# Side-chain replacements in an antibody Fv against a WYL domain-containing protein

The target was a WYL domain-containing protein from Paenibacillus.

Target sequence: MEKLLGQVIEIIYEDKAGNITQRRIEVLGLKGGLLRAGCLATGSPRMFRVERILAWQPVKGRRAG

Starting Fv, with heavy (HC) and light (LC) chains each numbered sequentially: VH: QVQLQETGGGLVQPGGSMKISCVTSGFTYKPPFVSWVRQSPGKGLEWVAEIIKLDTGSTTYYAPSVKGRFTVSRDDSQNMVYLQMNNLRAEDTGIYYCAQNARSARGMAYWGQGTTVTVSS VL: DIVLTQTPLTLPVSPGQRATISCRASQSVDFLGITYLNWYQQKPGQPPKLLVHAGSKLASGVPARFSGSGSGTDFTLTIHPVEPEDFATYYCQQRRPGSYTFGGGTKLEIK

All structures and binding effects described here came from computation rather than measurement.

## Trial 1: HC p.Thr59Asn + LC p.Tyr36Met + LC p.Arg96Ser

Initially, HC Thr59 touched target Gln22, and LC Arg96 touched target Trp56. LC Tyr36 lay against target Ala55 and Trp56 and hydrogen-bonded to the Ile53 backbone. With all three replaced, predicted affinity decreased, so the starting design remained the reference, the best design so far.

The pose shifted: HC Asn59 hydrogen-bonded to target Gln22, but LC Met36 lost steady contact and LC Ser96 only grazed target Trp56. Thinner packing around that tryptophan may have contributed.

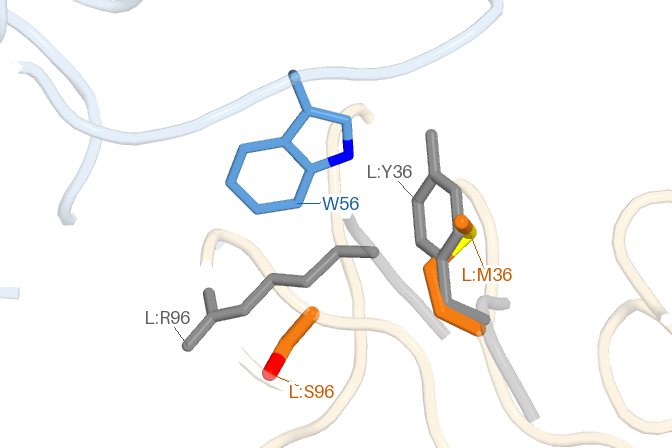
LC p.Tyr36Met + LC p.Arg96Ser near target Trp56, with the old binder superimposed on the new pose (old side chains gray, new orange, target residues blue). Each close-up shows one of several predicted models, with close polar atoms joined by dashes; the description keeps to bonds found in a majority of the models.

## Trial 2: HC p.Asp55Lys + HC p.Ser104Gly + LC p.Pro97Ile

HC Asp55 touched target Asn19 and shared a backbone hydrogen bond with Ile20, HC Ser104 had no stable contact, and LC Pro97 met only target Ala55. Computed binding went up, and all three replacements were kept.

Contacts at both HC positions were unchanged, whereas LC Ile97 reached target Glu10, Ile12, Ala55, Trp56 and Gln57 and formed a backbone hydrogen bond with Trp56. Unlike proline, isoleucine has an amide hydrogen to donate, a plausible source of the gain, although this replacement was not tested alone.

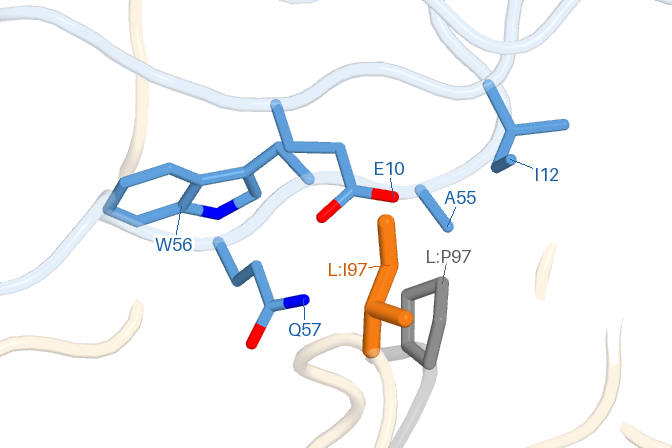
LC p.Pro97Ile with target Glu10, Ile12, Ala55, Trp56 and Gln57.

## Trial 3: LC p.Arg96Pro

In CDR-L3, LC Arg96 now lay against target Trp56, Gln57 and Pro58. Proline left predicted affinity about the same and was not adopted. It retained only the Trp56 contact, but its rigid ring may have compensated by steadying the loop.

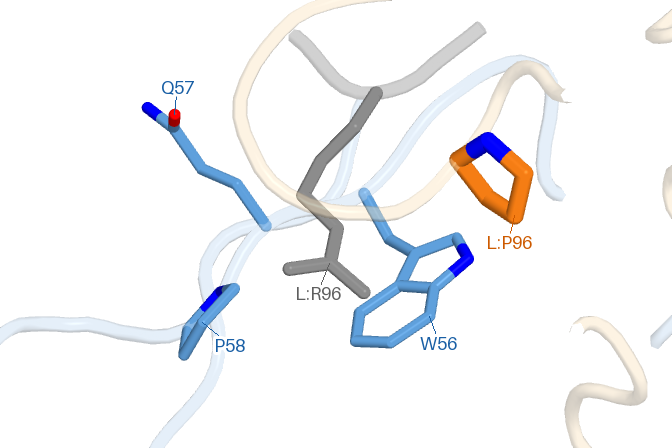
LC p.Arg96Pro with target Trp56, Gln57 and Pro58.

## Trial 4: HC p.Lys53Arg

HC Lys53, in CDR-H2, only brushed target Ile20. Predicted affinity was higher with arginine, which entered the reference. The new side chain was equally peripheral, and HC Tyr61 and LC Tyr36 lost hydrogen bonds to the target, so the contacts did not explain the gain.

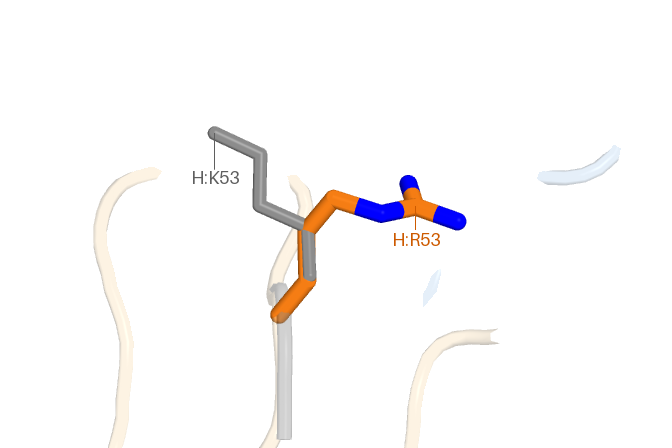
HC p.Lys53Arg, with no target residue near enough to be drawn.

## Trial 5: LC p.Phe31Val + LC p.Arg96Trp + LC p.Ile97Trp

LC Phe31 contacted target Leu4, Ile9 and Trp56, and LC Arg96 met target Trp56 and Pro58. LC Ile97 spanned the target strands at Glu10–Ile12 and Ala55–Gln57. Computed binding went down, and the reference stood.

LC Val31 lost target Ile9, and LC Trp96 kept only target Trp56. LC Trp97 lay against target Trp56, Pro58 and Arg62 without the backbone hydrogen bond. It was perhaps too bulky for the isoleucine's site, though the effects could not be separated.

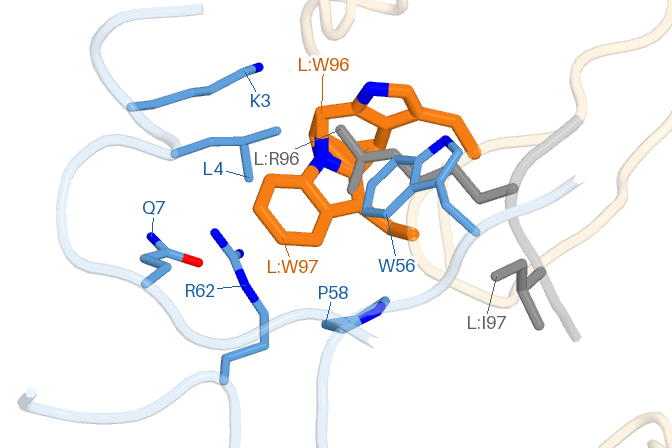
LC p.Arg96Trp + LC p.Ile97Trp near target Trp56, Pro58 and Arg62, with the old binder superimposed on the new pose.

## Trial 6: LC p.Phe31Leu

From CDR-L1, LC Phe31 covered the hydrophobic target patch of Leu4, Ile9 and Trp56. Predicted affinity was essentially unchanged, and phenylalanine stayed. Leucine held the same partners and added target Ile53, suggesting that nonpolar bulk mattered more than aromaticity.

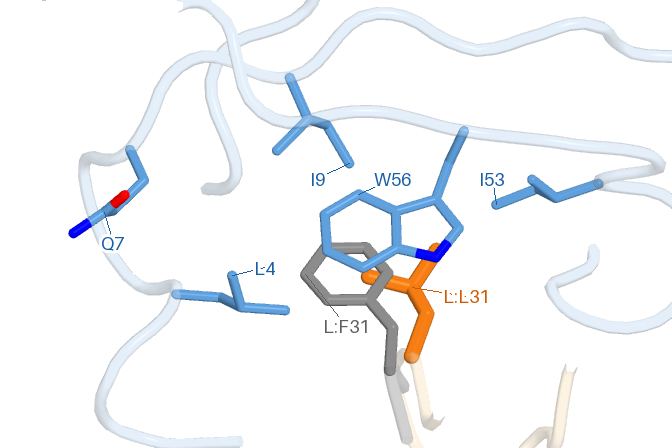
LC p.Phe31Leu with target Leu4, Ile9, Ile53 and Trp56.

## Trial 7: LC p.Arg96Ser

LC Arg96 rested against target Trp56 and Pro58. With serine, predicted affinity was lower, so arginine was retained. Serine merely skimmed target Trp56 and Gln57, probably offering neither arginine's reach nor proline's rigidity.

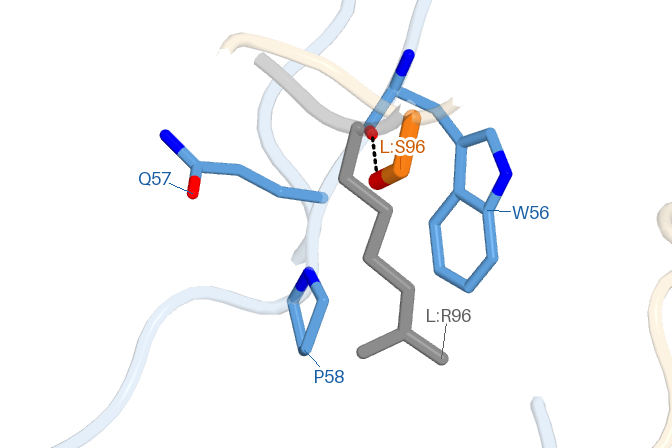
LC p.Arg96Ser with target Trp56, Gln57 and Pro58.

## Trial 8: HC p.Lys30Ser + HC p.Lys55Glu + LC p.Ile97Pro

HC Lys30 had no lasting contact, HC Lys55 engaged target Asn19 and Ile20, and LC Ile97 bridged the target strands carrying Ile12 and Trp56. Predicted affinity decreased sharply, and the set was discarded.

Contacts at both HC positions were unaltered, but LC Pro97 touched only target Ala55 and could not donate the backbone hydrogen bond. This mirrored trial 2, although the HC charge changes may also have mattered.

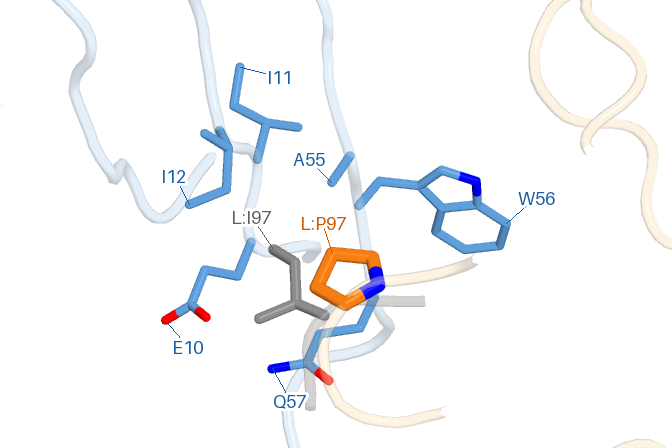
LC p.Ile97Pro with target Glu10–Ile12 and Ala55–Gln57.

## Trial 9: HC p.Phe33Ala

HC Phe33, in CDR-H1, sat against target Ile12, Leu54 and Ala55. Computed binding went down with alanine, leaving the reference in place. Its methyl group made no steady contact, and hydrogen bonds regained elsewhere apparently could not offset the lost hydrophobic packing.

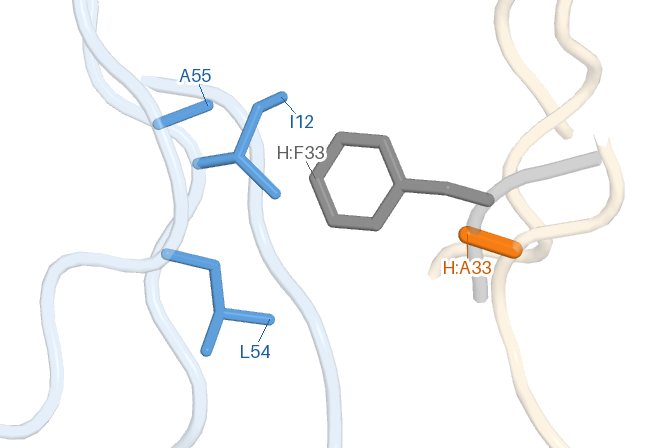
HC p.Phe33Ala with target Ile12, Leu54 and Ala55.

## Trial 10: HC p.Leu54Pro + HC p.Thr59Ser + LC p.Arg96Tyr

HC Leu54 ran along target Ile20, Thr21 and Gln22, HC Thr59 touched target Gln22, and LC Arg96 met target Trp56 and Pro58. Predicted affinity was far lower, and nothing was carried forward.

HC Pro54 kept the same partners, HC Ser59 hydrogen-bonded to target Gln22, and LC Tyr96 lost target Pro58. These modest changes hardly explained so large a drop, although proline may have strained CDR-H2.

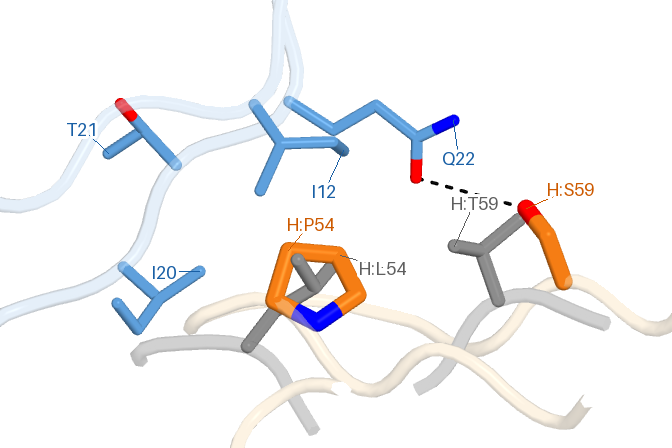
HC p.Leu54Pro + HC p.Thr59Ser with target Ile12, Ile20, Thr21 and Gln22.

## Trial 11: HC p.Arg106Thr

HC Arg106, in CDR-H3, hydrogen-bonded to the target backbone at Glu51 and Ile53. Predicted affinity increased, and the threonine variant became the reference.

Threonine itself made no stable contact, but HC Pro32 gained packing against target Leu54. The arginine's bonds may not have repaid the cost of immobilizing and desolvating a long, charged side chain.

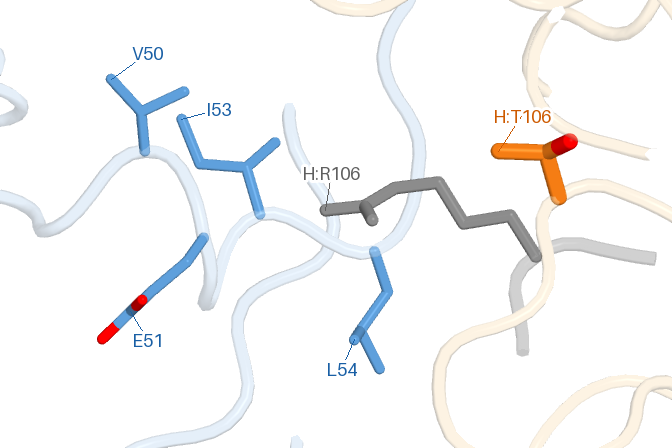
HC p.Arg106Thr with target Val50, Glu51, Ile53 and Leu54.

## Trial 12: LC p.Leu32Lys

LC Leu32, in CDR-L1, nestled among target Met1, Leu4, Leu35 and Val50. Computed binding went down steeply, so leucine stayed. Lysine touched target Leu4, Leu30 and Val50, probably incurring a heavy penalty for placing a charge among nonpolar side chains.

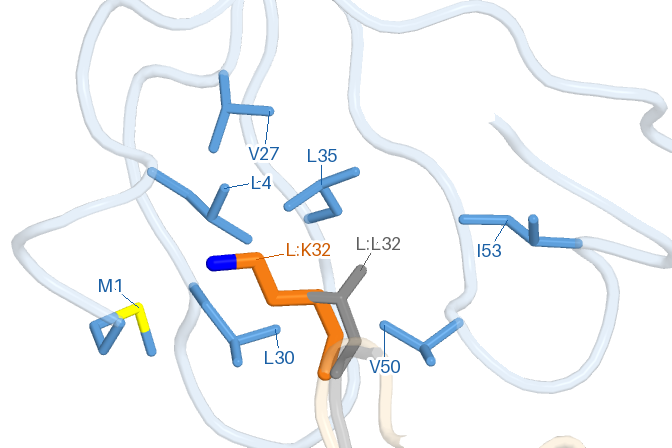
LC p.Leu32Lys with target Met1, Leu4, Leu30, Leu35 and Val50.

## Trial 13: LC p.Tyr36Met

By this point, LC Tyr36 in CDR-L1 contacted only target Trp56. Predicted affinity scarcely moved, and the reference was retained. Methionine made only glancing contact with Trp56, implying that the tyrosine ring contributed little in this background.

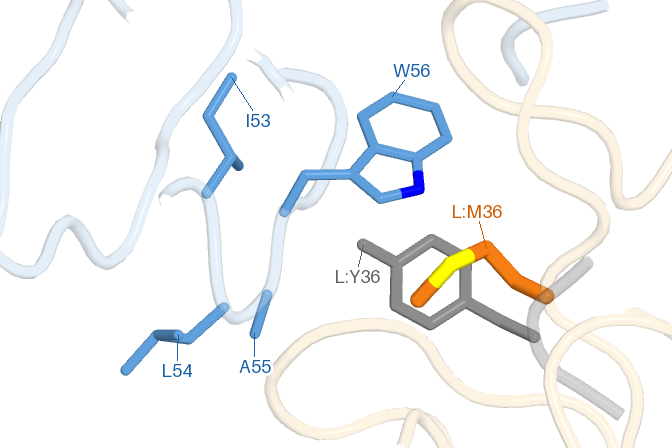
LC p.Tyr36Met with target Ile53–Trp56.

## Trial 14: LC p.Phe31Tyr

LC Phe31 still covered target Leu4, Ile9 and Trp56. Adding a hydroxyl decreased predicted affinity, and the replacement was dropped. Tyrosine kept only Trp56, while LC Leu32 lost target Val50. Since leucine had been tolerated, the patch seemed to disfavor the added polarity or length.

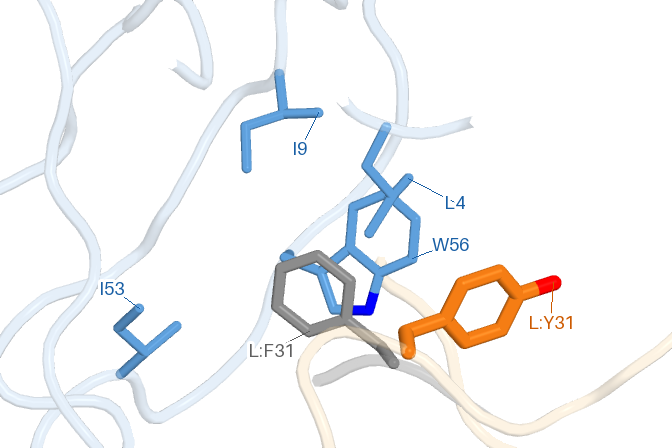
LC p.Phe31Tyr with target Leu4, Ile9, Ile53 and Trp56.

## Trial 15: LC p.Arg96Leu

In the reference, LC Arg96 extended across target Trp56 and Pro58. Predicted affinity was much lower with leucine, which was not kept. It touched Trp56 alone, and neighboring LC Ile97 lost target Ile11. Proline had given up target Pro58 without penalty, so disturbed seating of the loop was a likelier cause than that missing contact.

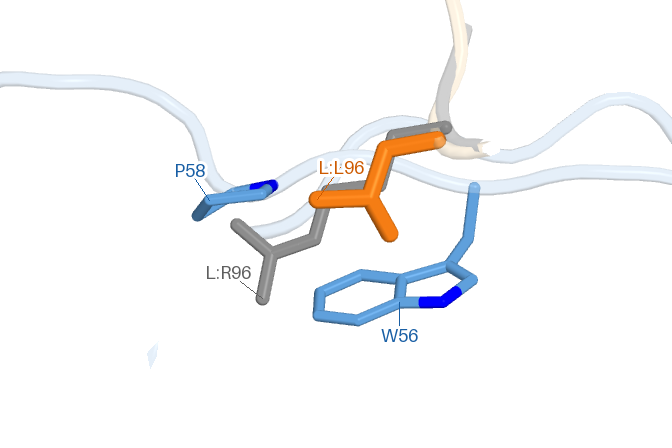
LC p.Arg96Leu with target Trp56 and Pro58.

## Trial 16: LC p.Arg96Val

The same LC Arg96, lying against target Trp56 and Pro58, was replaced by valine. Computed binding went down, and arginine remained. Valine met target Trp56 and Gln57, while LC Ile97 again lost target Ile11, suggesting a similar disturbance. The contacts did not clearly show why leucine had cost more.

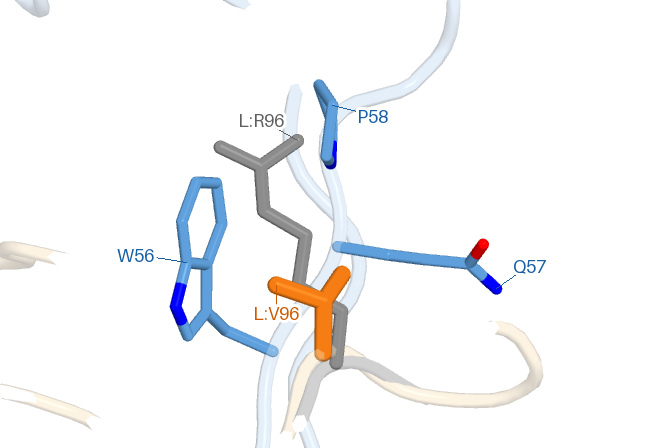
LC p.Arg96Val with target Trp56, Gln57 and Pro58.

## HC p.Lys53Arg + HC p.Asp55Lys + HC p.Ser104Gly + HC p.Arg106Thr + LC p.Pro97Ile

The best design overall combined the replacements from trials 2, 4 and 11. Its predicted affinity was far higher than at the start, and its interface was modelled with moderate confidence.

Final sequence: VH: QVQLQETGGGLVQPGGSMKISCVTSGFTYKPPFVSWVRQSPGKGLEWVAEIIRLKTGSTTYYAPSVKGRFTVSRDDSQNMVYLQMNNLRAEDTGIYYCAQNARGATGMAYWGQGTTVTVSS VL: DIVLTQTPLTLPVSPGQRATISCRASQSVDFLGITYLNWYQQKPGQPPKLLVHAGSKLASGVPARFSGSGSGTDFTLTIHPVEPEDFATYYCQQRRIGSYTFGGGTKLEIK

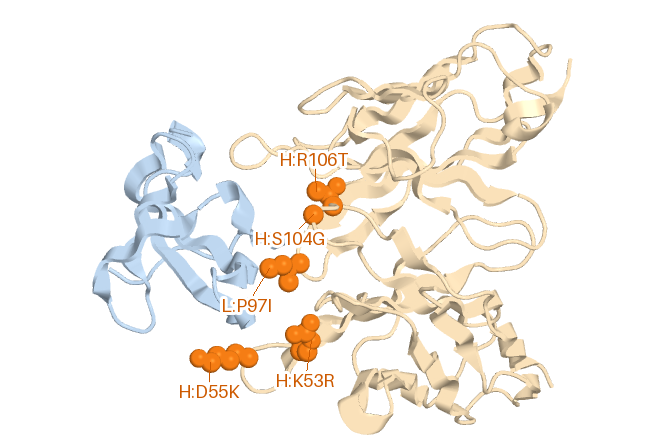
The final complex, with the target pale blue, the binder pale orange and side chains differing from the start as orange spheres.

The predictions favored nonpolar side chains on the target's hydrophobic patches: phenylalanine or leucine at LC 31 and leucine at LC 32 around target Leu4, and phenylalanine at HC 33 against target Ile12 and Leu54. Beside target Trp56, they favored arginine at LC 96, where proline was also tolerated, and isoleucine with its backbone hydrogen bond at LC 97, though the latter evidence came only from combined replacements. Arginine at HC 53 and threonine at HC 106 were preferred despite little or no contact. The final model also retained CDR-H2 contacts along target Asn19–Gln22 and a salt bridge from HC Arg103 to target Glu14, neither probed in isolation.

The predictions argued against charge at LC 32, a hydroxyl at LC 31, truncation of HC 33, and serine, leucine or valine at LC 96. Less certainly, they disfavored proline or tryptophan at LC 97 and proline at HC 54.